# Notebook: a two-helix minibinder on an importin-type domain

## The surface under the binder

The target was an importin N-terminal domain-containing protein from *Diploscapter pachys*; the sequence may be one domain of it. The binder covered a surface made almost entirely of helices. Its greasy part ran through the target's Ile138, Met142, Leu159, Leu162, Cys166 and Ile169, with Val145 and Pro146 at one edge. Charge sat around it: Lys155 and Glu152 on one side, Asp170 on another.

The binder was a 68-residue minibinder. Its helix 1 laid Val19, Ile22 and Leu26 on the greasy strip, a short loop held Ile33 near Pro146, and helix 2 brought Leu45, Ile49 and Val52 alongside, with Arg55 in a salt bridge to Asp170. All structures and all outcomes below came from a prediction model, not from a laboratory test.

Target sequence: MVDIEKAAQQLLSVLEKTVSQNPQDQKAALDFLEQAAVHDFPTFVQCLAIILNTGACQSFVRQAAGIQLKNALSAKDDETRNTCIQRWISLPEATRISIKQHVMGTLGTEPYHPSIAAQCVKAIACAELPTGLWPDVISLLMGNVPSPQSGEMLKKSSLEALGYICQEIDANVGLETTALQAYSLETS

Starting design, the first current lead: NRKKLEKEIYRLERKLKIVLEIYEQLLEALEKISDPALKDEIEELLENIEKVIERLEKKLDKDRKKEE

Modelled complex:
Amino acid sequence: MVDIEKAAQQLLSVLEKTVSQNPQDQKAALDFLEQAAVHDFPTFVQCLAIILNTGACQSFVRQAAGIQLKNALSAKDDETRNTCIQRWISLPEATRISIKQHVMGTLGTEPYHPSIAAQCVKAIACAELPTGLWPDVISLLMGNVPSPQSGEMLKKSSLEALGYICQEIDANVGLETTALQAYSLETS
Amino acid sequence: NRKKLEKEIYRLERKLKIVLEIYEQLLEALEKISDPALKDEIEELLENIEKVIERLEKKLDKDRKKEE
Repeated sequence: MVDIEKAAQQLLSVLEKTVSQNPQDQKAALDFLEQAAVHDFPTFVQCLAIILNTGACQSFVRQAAGIQLKNALSAKDDETRNTCIQRWISLPEATRISIKQHVMGTLGTEPYHPSIAAQCVKAIACAELPTGLWPDVISLLMGNVPSPQSGEMLKKSSLEALGYICQEIDANVGLETTALQAYSLETS
Repeated sequence: NRKKLEKEIYRLERKLKIVLEIYEQLLEALEKISDPALKDEIEELLENIEKVIERLEKKLDKDRKKEE
């Protein structure tokens, strides 16, 4: 039985160390993230979504969580990307719903730019829409735009998410590499 | 090779369907919105989506010709 709150607190401290000036601390943090994803993927992505949606967390920690979540669904080569997508689809439905609620709830709350939650929406939508899952994601994002209840940040991040979805669908290979991806052991 | 091409055509067709849905909903929203700044942002997004549609249609056309 997994205590999600304790797991999220541990993962938060690990994410803080990903930008440590001590190379051994940084490497240990990155190794921990890799192992956590392998050992208990459902807990890993749930905790990432919770941290992303935690306004009290420092912005760089929220960004790191979102980058890890987005990268869990992404890859440059088609075979690795398909494997990541199948791993996501294999999650319990309740887990996928919880993560989507956290990611959607993050839109409009990020004091940094660009929105990492918008990139997470894109990654999940591109994994789920082709198979008929998450059929209302486009309507939900569009609903934020004309609503007088939506602040400017929510409208902008919702439009960013729609744009990212279209870009990823184009198979226009993303030229952006995340900081964690840039530090990965690509030679391995 | 023919089965790989058929899968690619199917994937492109599904992608185009999703992008066209986004395009159509943005057009509908544009008709209902009066805020000039928001309309400008939506119009810019529509222009970018039009380019995506054009690229998908070109790739689809090329792949369909290879299938023949």

## Helix 1 near Pro130, helix 2 near Asp170

Round 1 was the swap R14Q, in helix 1. It came out ahead in the prediction and became the current lead. The binder's Arg14 had only grazed the target's Pro130, and Gln14 held no lasting contact at all. Proline offers a positive charge no partner, so losing that charge probably cost little; the contacts don't explain the gain beyond that.

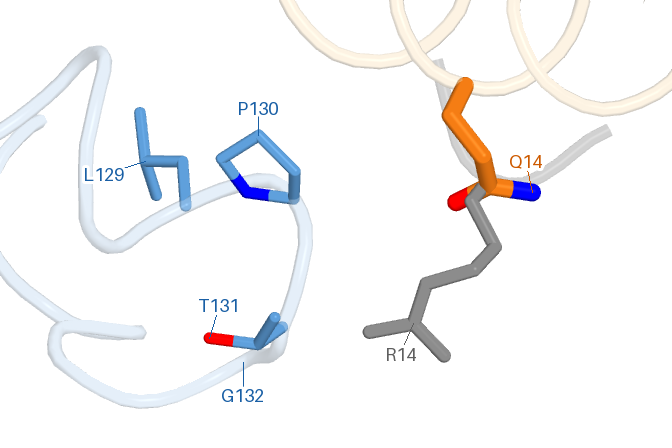
R14Q in close-up, with the old side chain gray, the new one orange and the target's Leu129, Pro130, Thr131 and Gly132 blue. These views use one predicted model apiece and draw its polar contacts as dashes; the description keeps to bonds found in a majority of the models.

Round 2 tried V52M, in helix 2. By the score it was far inferior to the current lead, which stayed in place. Val52 had rested on the target's Asp170; Met52 kept that contact and also reached Cys166 and Ile169. More contact did not mean a better prediction here, perhaps because the longer side chain was too big for the space.

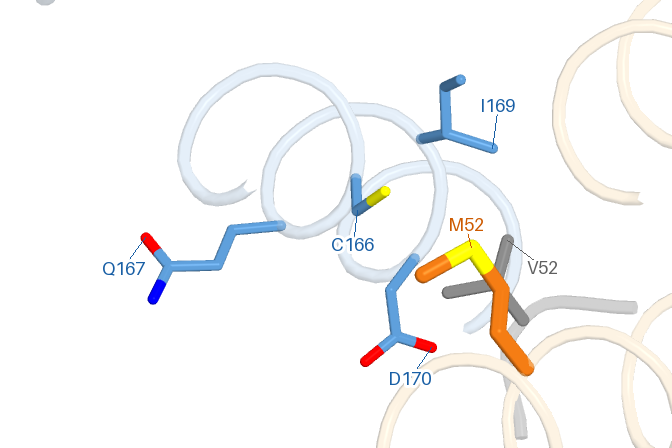
V52M in close-up, with the target's Cys166, Gln167, Ile169 and Asp170.

## Around Leu159 and Met142

Round 3 swapped L45H, in the middle of helix 2. Predicted affinity was about level with the current lead, which was kept. Leu45 had touched the target's Leu159 and Gly163 only lightly, and His45 settled against Leu159. The imidazole ring presumably covered that leucine about as well as the original side chain did, despite being more polar.

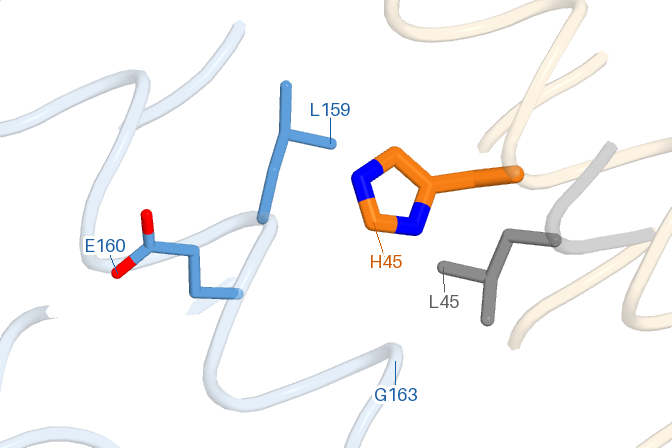
L45H in close-up, with the target's Leu159, Glu160 and Gly163.

Round 4 paired Q25S/L45F, one swap on each helix. The pair was predicted to bind far worse, so the current lead was unchanged. Ser25 still met the target's Met142, as Gln25 had, and Phe45 lay against both Leu159 and Gly163. The binder as a whole moved on the surface, however. The bulk of the phenylalanine may have contributed to that, but the round can't separate the two swaps.

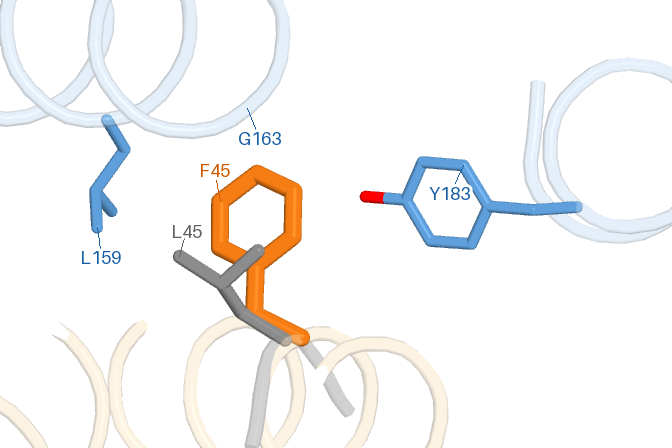
L45F in close-up, with the target's Leu159, Gly163 and Tyr183.

Round 5 paired E21A/L45A. It landed far behind in the prediction and was not carried forward. Glu21 had rested on the target's Ile138, while Ala21 only brushed Tyr183 and Thr187; Ala45 kept just a faint touch on Leu159. The binder shifted again, and Val19 lost Ile169 while Ile22 lost Leu162. Two shortened side chains probably left less to hold the original placement, though neither can be blamed alone.

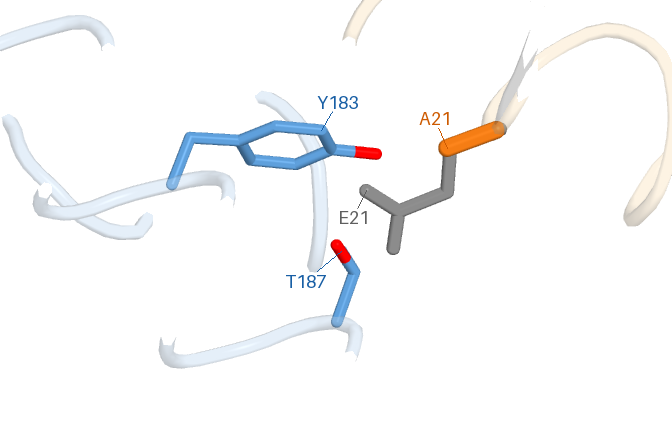
E21A in close-up, the old binder laid onto the new pose, with the target's Tyr183 and Thr187.

Round 6 was L26Y, in helix 1. Its predicted affinity was far lower, and the current lead stood. Leu26 had sat on the target's Met142; Tyr26 did too, and added Leu162, while the neighboring Gln25 gained a hydrogen bond to Ser139. These additions did not rescue the score. A likely reason is that the large ring, with its polar hydroxyl, suited this greasy spot less well than leucine.

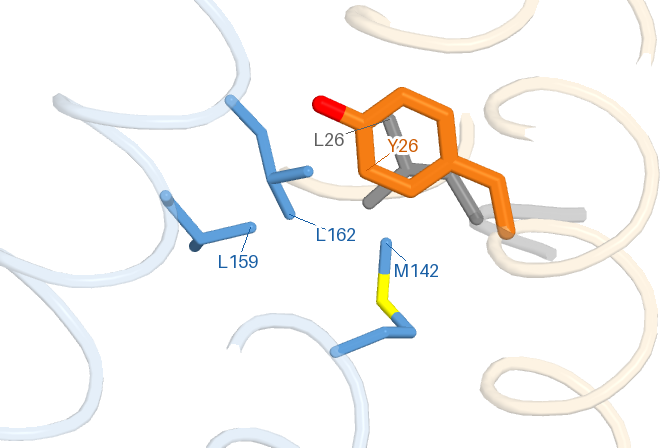
L26Y in close-up, with the target's Met142, Leu159 and Leu162.

## From Ser139 across to Ile169

Round 7 paired E21R/K59R. It was inferior by the score, and the current lead was retained. Arg21 made hydrogen bonds to the target's Ser139 and to the backbone of Pro135, but gave up the contact Glu21 had with Ile138. Arg59 grazed Val173 and Gly174 where Lys59 had grazed Glu176. The binder also shifted. The new polar contacts may not have repaid what the shift cost, and the share of each swap is unknown.

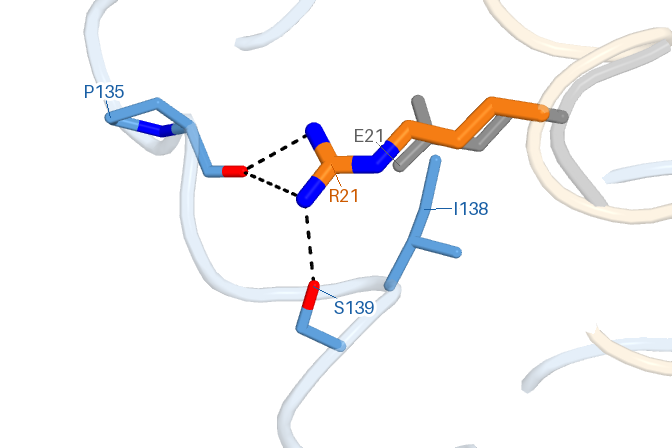
E21R in close-up, with the target's Pro135, Ile138 and Ser139.

Round 8 tested V19I alone, in helix 1. It was predicted to bind worse, so Val19 stayed in the current lead. Val19 had rested on the target's Ile169, and Ile19 covered both Ile169 and Cys166. The only difference is one extra carbon, so slight crowding is a reasonable guess.

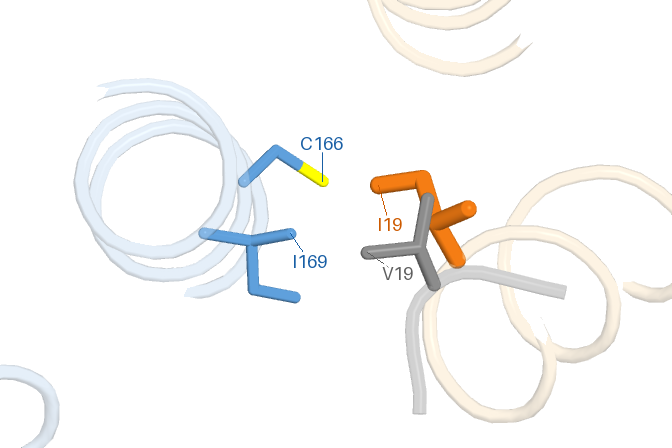
V19I in close-up, with the target's Cys166 and Ile169.

Round 9 paired Q25Y/V52A. It came out far behind, and neither swap was kept. Tyr25 gained a hydrogen bond to the backbone of the target's Met142 and lay against Met142 and Pro146; Ala52 still met Asp170. Meanwhile the binder moved, Glu21 lost Ile138 and Leu26 lost Met142. The bulky ring at 25 may have pushed its neighbors away, but the smaller residue at 52 could also have contributed.

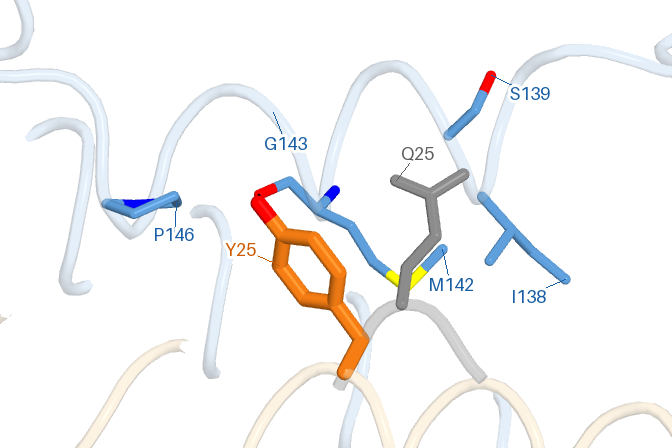
Q25Y in close-up, with the target's Ile138, Ser139, Met142, Gly143 and Pro146.

## The loop and the Ile138 side

Round 10 paired Q25R/D35E. Predicted affinity was lower than that of the current lead, which remained. Arg25 still lay on the target's Met142. In the loop, Asp35 had sat near Glu152, a clash of like charges, whereas Glu35 formed a salt bridge with Lys155. That looks favorable on paper, yet the pair lost ground and the binder shifted. Arginine's charge has nothing to pair with on Met142, which may have counted against it.

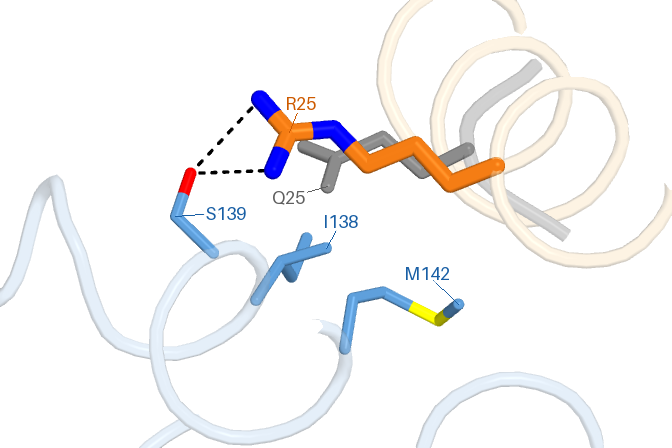
Q25R in close-up, with the target's Ile138, Ser139 and Met142.

Round 11 paired R11K/I33M. It was far inferior by the score, and the current lead held. Residue 11 had no lasting target contact before or after, and kept its positive charge. In the loop, Ile33 had rested on the target's Pro146, while Met33 only skimmed Val145. The weaker hold of the flexible methionine is the likelier cause, although the swaps were not tested apart.

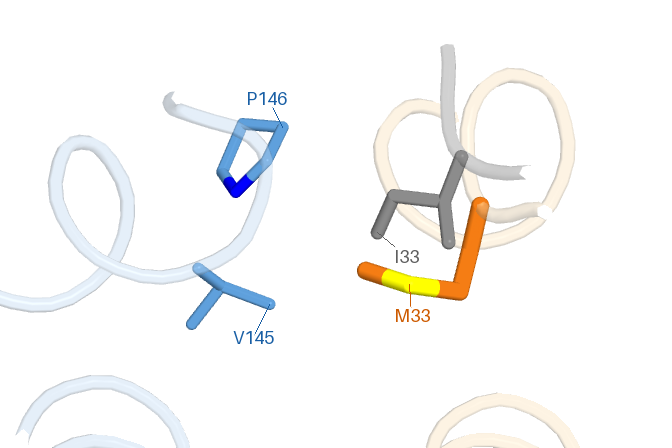
I33M in close-up, with the target's Val145 and Pro146.

Round 12 paired I22T/D35N. It was predicted to bind far worse and was dropped. Ile22 had reached the target's Ile138, Leu162 and Cys166; Thr22 kept only Cys166. Asn35 exchanged the repulsion near Glu152 for a hydrogen bond to it. Threonine is smaller and more polar than isoleucine, so the lost greasy contact probably outweighed the gain in the loop.

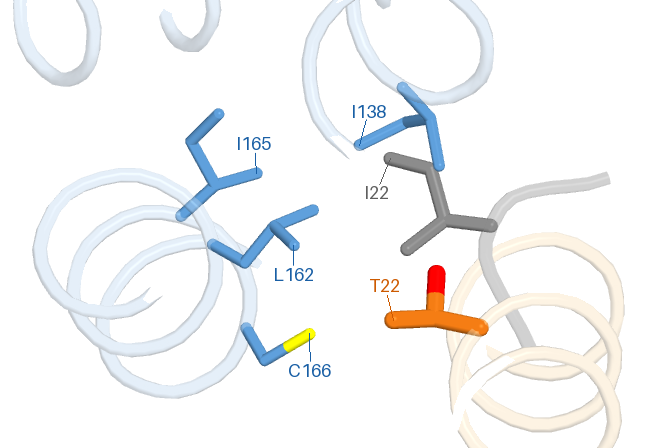
I22T in close-up, with the target's Ile138, Leu162, Ile165 and Cys166.

## Cys166, Asp170 and the binder's outer faces

Round 13 paired I49A/K62E, both in helix 2. It was superior by the score, and the pair was carried into the current lead. Ile49 had rested on the target's Cys166, which Ala49 scarcely reached; residue 62 had no lasting contact in either form. Elsewhere Gln25 gained a hydrogen bond to Ser139, and Leu38 met Val145. The smaller side chain at 49 may have let the helices settle more closely, but credit can't be divided between the swaps.

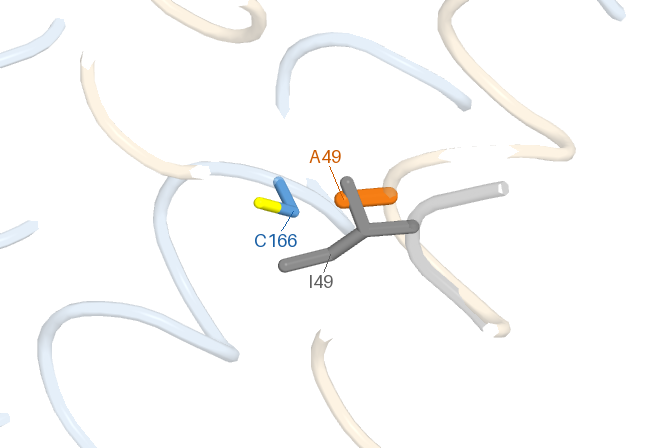
I49A in close-up, with the target's Cys166.

Round 14 was K7E, near the start of helix 1. The prediction put it level with the current lead, which did not change. Neither Lys7 nor Glu7 held any lasting contact with the target, so even a reversed charge there seems to have mattered little.

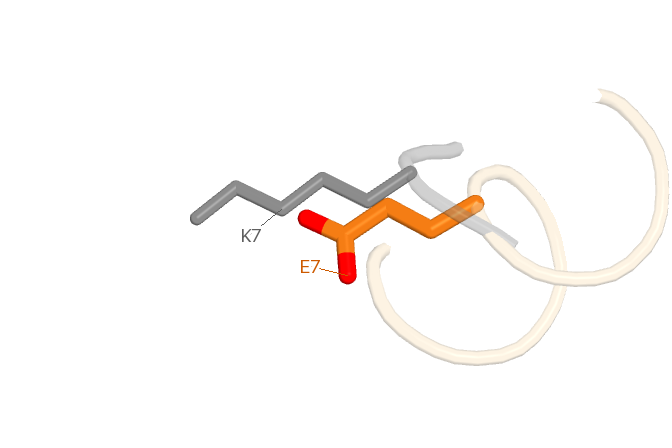
K7E in close-up, where no target residue is close enough to be drawn.

Round 15 was R55K, in helix 2. By the score it was neither superior nor inferior, so Arg55 stayed. Arg55 had a salt bridge with the target's Asp170; Lys55 kept it and also touched Val173. Both side chains carry a positive charge, which is probably what this spot uses.

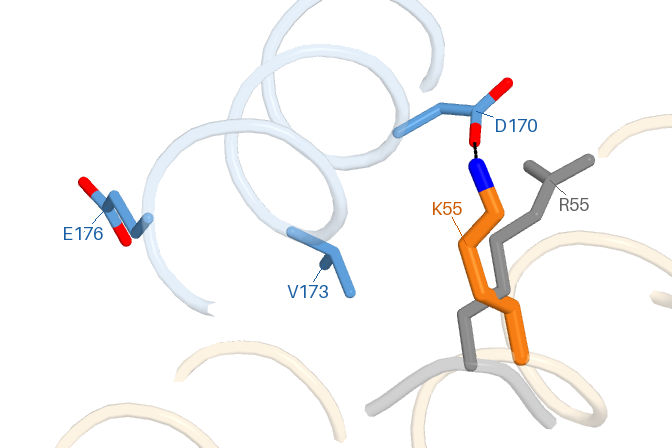
R55K in close-up, with the target's Asp170, Val173 and Glu176.

## The best design

The overall best was the lead from round 13, carrying R14Q/I49A/K62E. It was predicted to bind far better than the starting design, and its interface was modelled with confidence. Whether it binds in reality is unknown.

Best design: NRKKLEKEIYRLEQKLKIVLEIYEQLLEALEKISDPALKDEIEELLENAEKVIERLEKKLDEDRKKEE

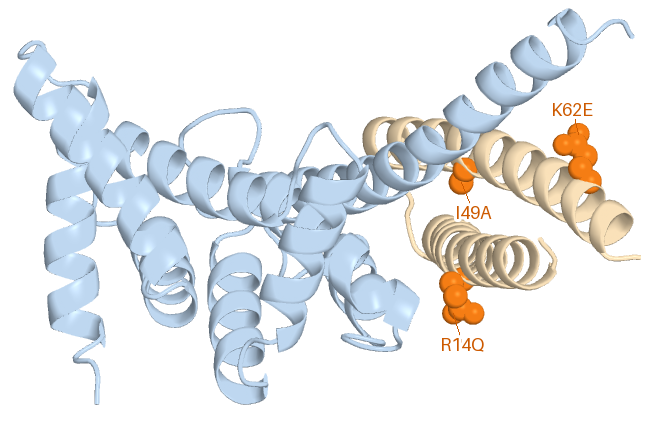
The whole final complex, target pale blue and binder pale orange, with the side chains that differ from the start as orange spheres.

## What this target wants from a binder

The predictions favored a greasy core of fitted, medium-sized side chains. On helix 1, Val19 against Ile169 did better than isoleucine, and Leu26 against Met142 did far better than tyrosine. Ile22, spanning Ile138, Leu162 and Cys166, seemed to need its full greasy bulk, though threonine was tried only alongside a loop swap. Ile33 on Pro146 comes with the same caution.

On helix 2, valine at 52 was favored over methionine, and alanine fared badly in a pair. Position 45, over Leu159, accepted leucine or histidine equally; phenylalanine and alanine appeared only in losing pairs. Alanine at 49 was part of a winning pair, so a small residue near Cys166 is at least compatible with a good prediction.

Polar positions were selective too. Gln25, beside Met142 and Ser139, outlasted serine, tyrosine and arginine, and Glu21 outlasted alanine and arginine, but always in paired rounds. Position 55 should keep a positive charge facing Asp170; arginine and lysine served equally, and nothing uncharged was tried.

What to avoid, on this evidence, is adding bulk to a contact that already fits, or judging a swap by its new contacts alone: several rounds gained contacts or hydrogen bonds and still fell behind.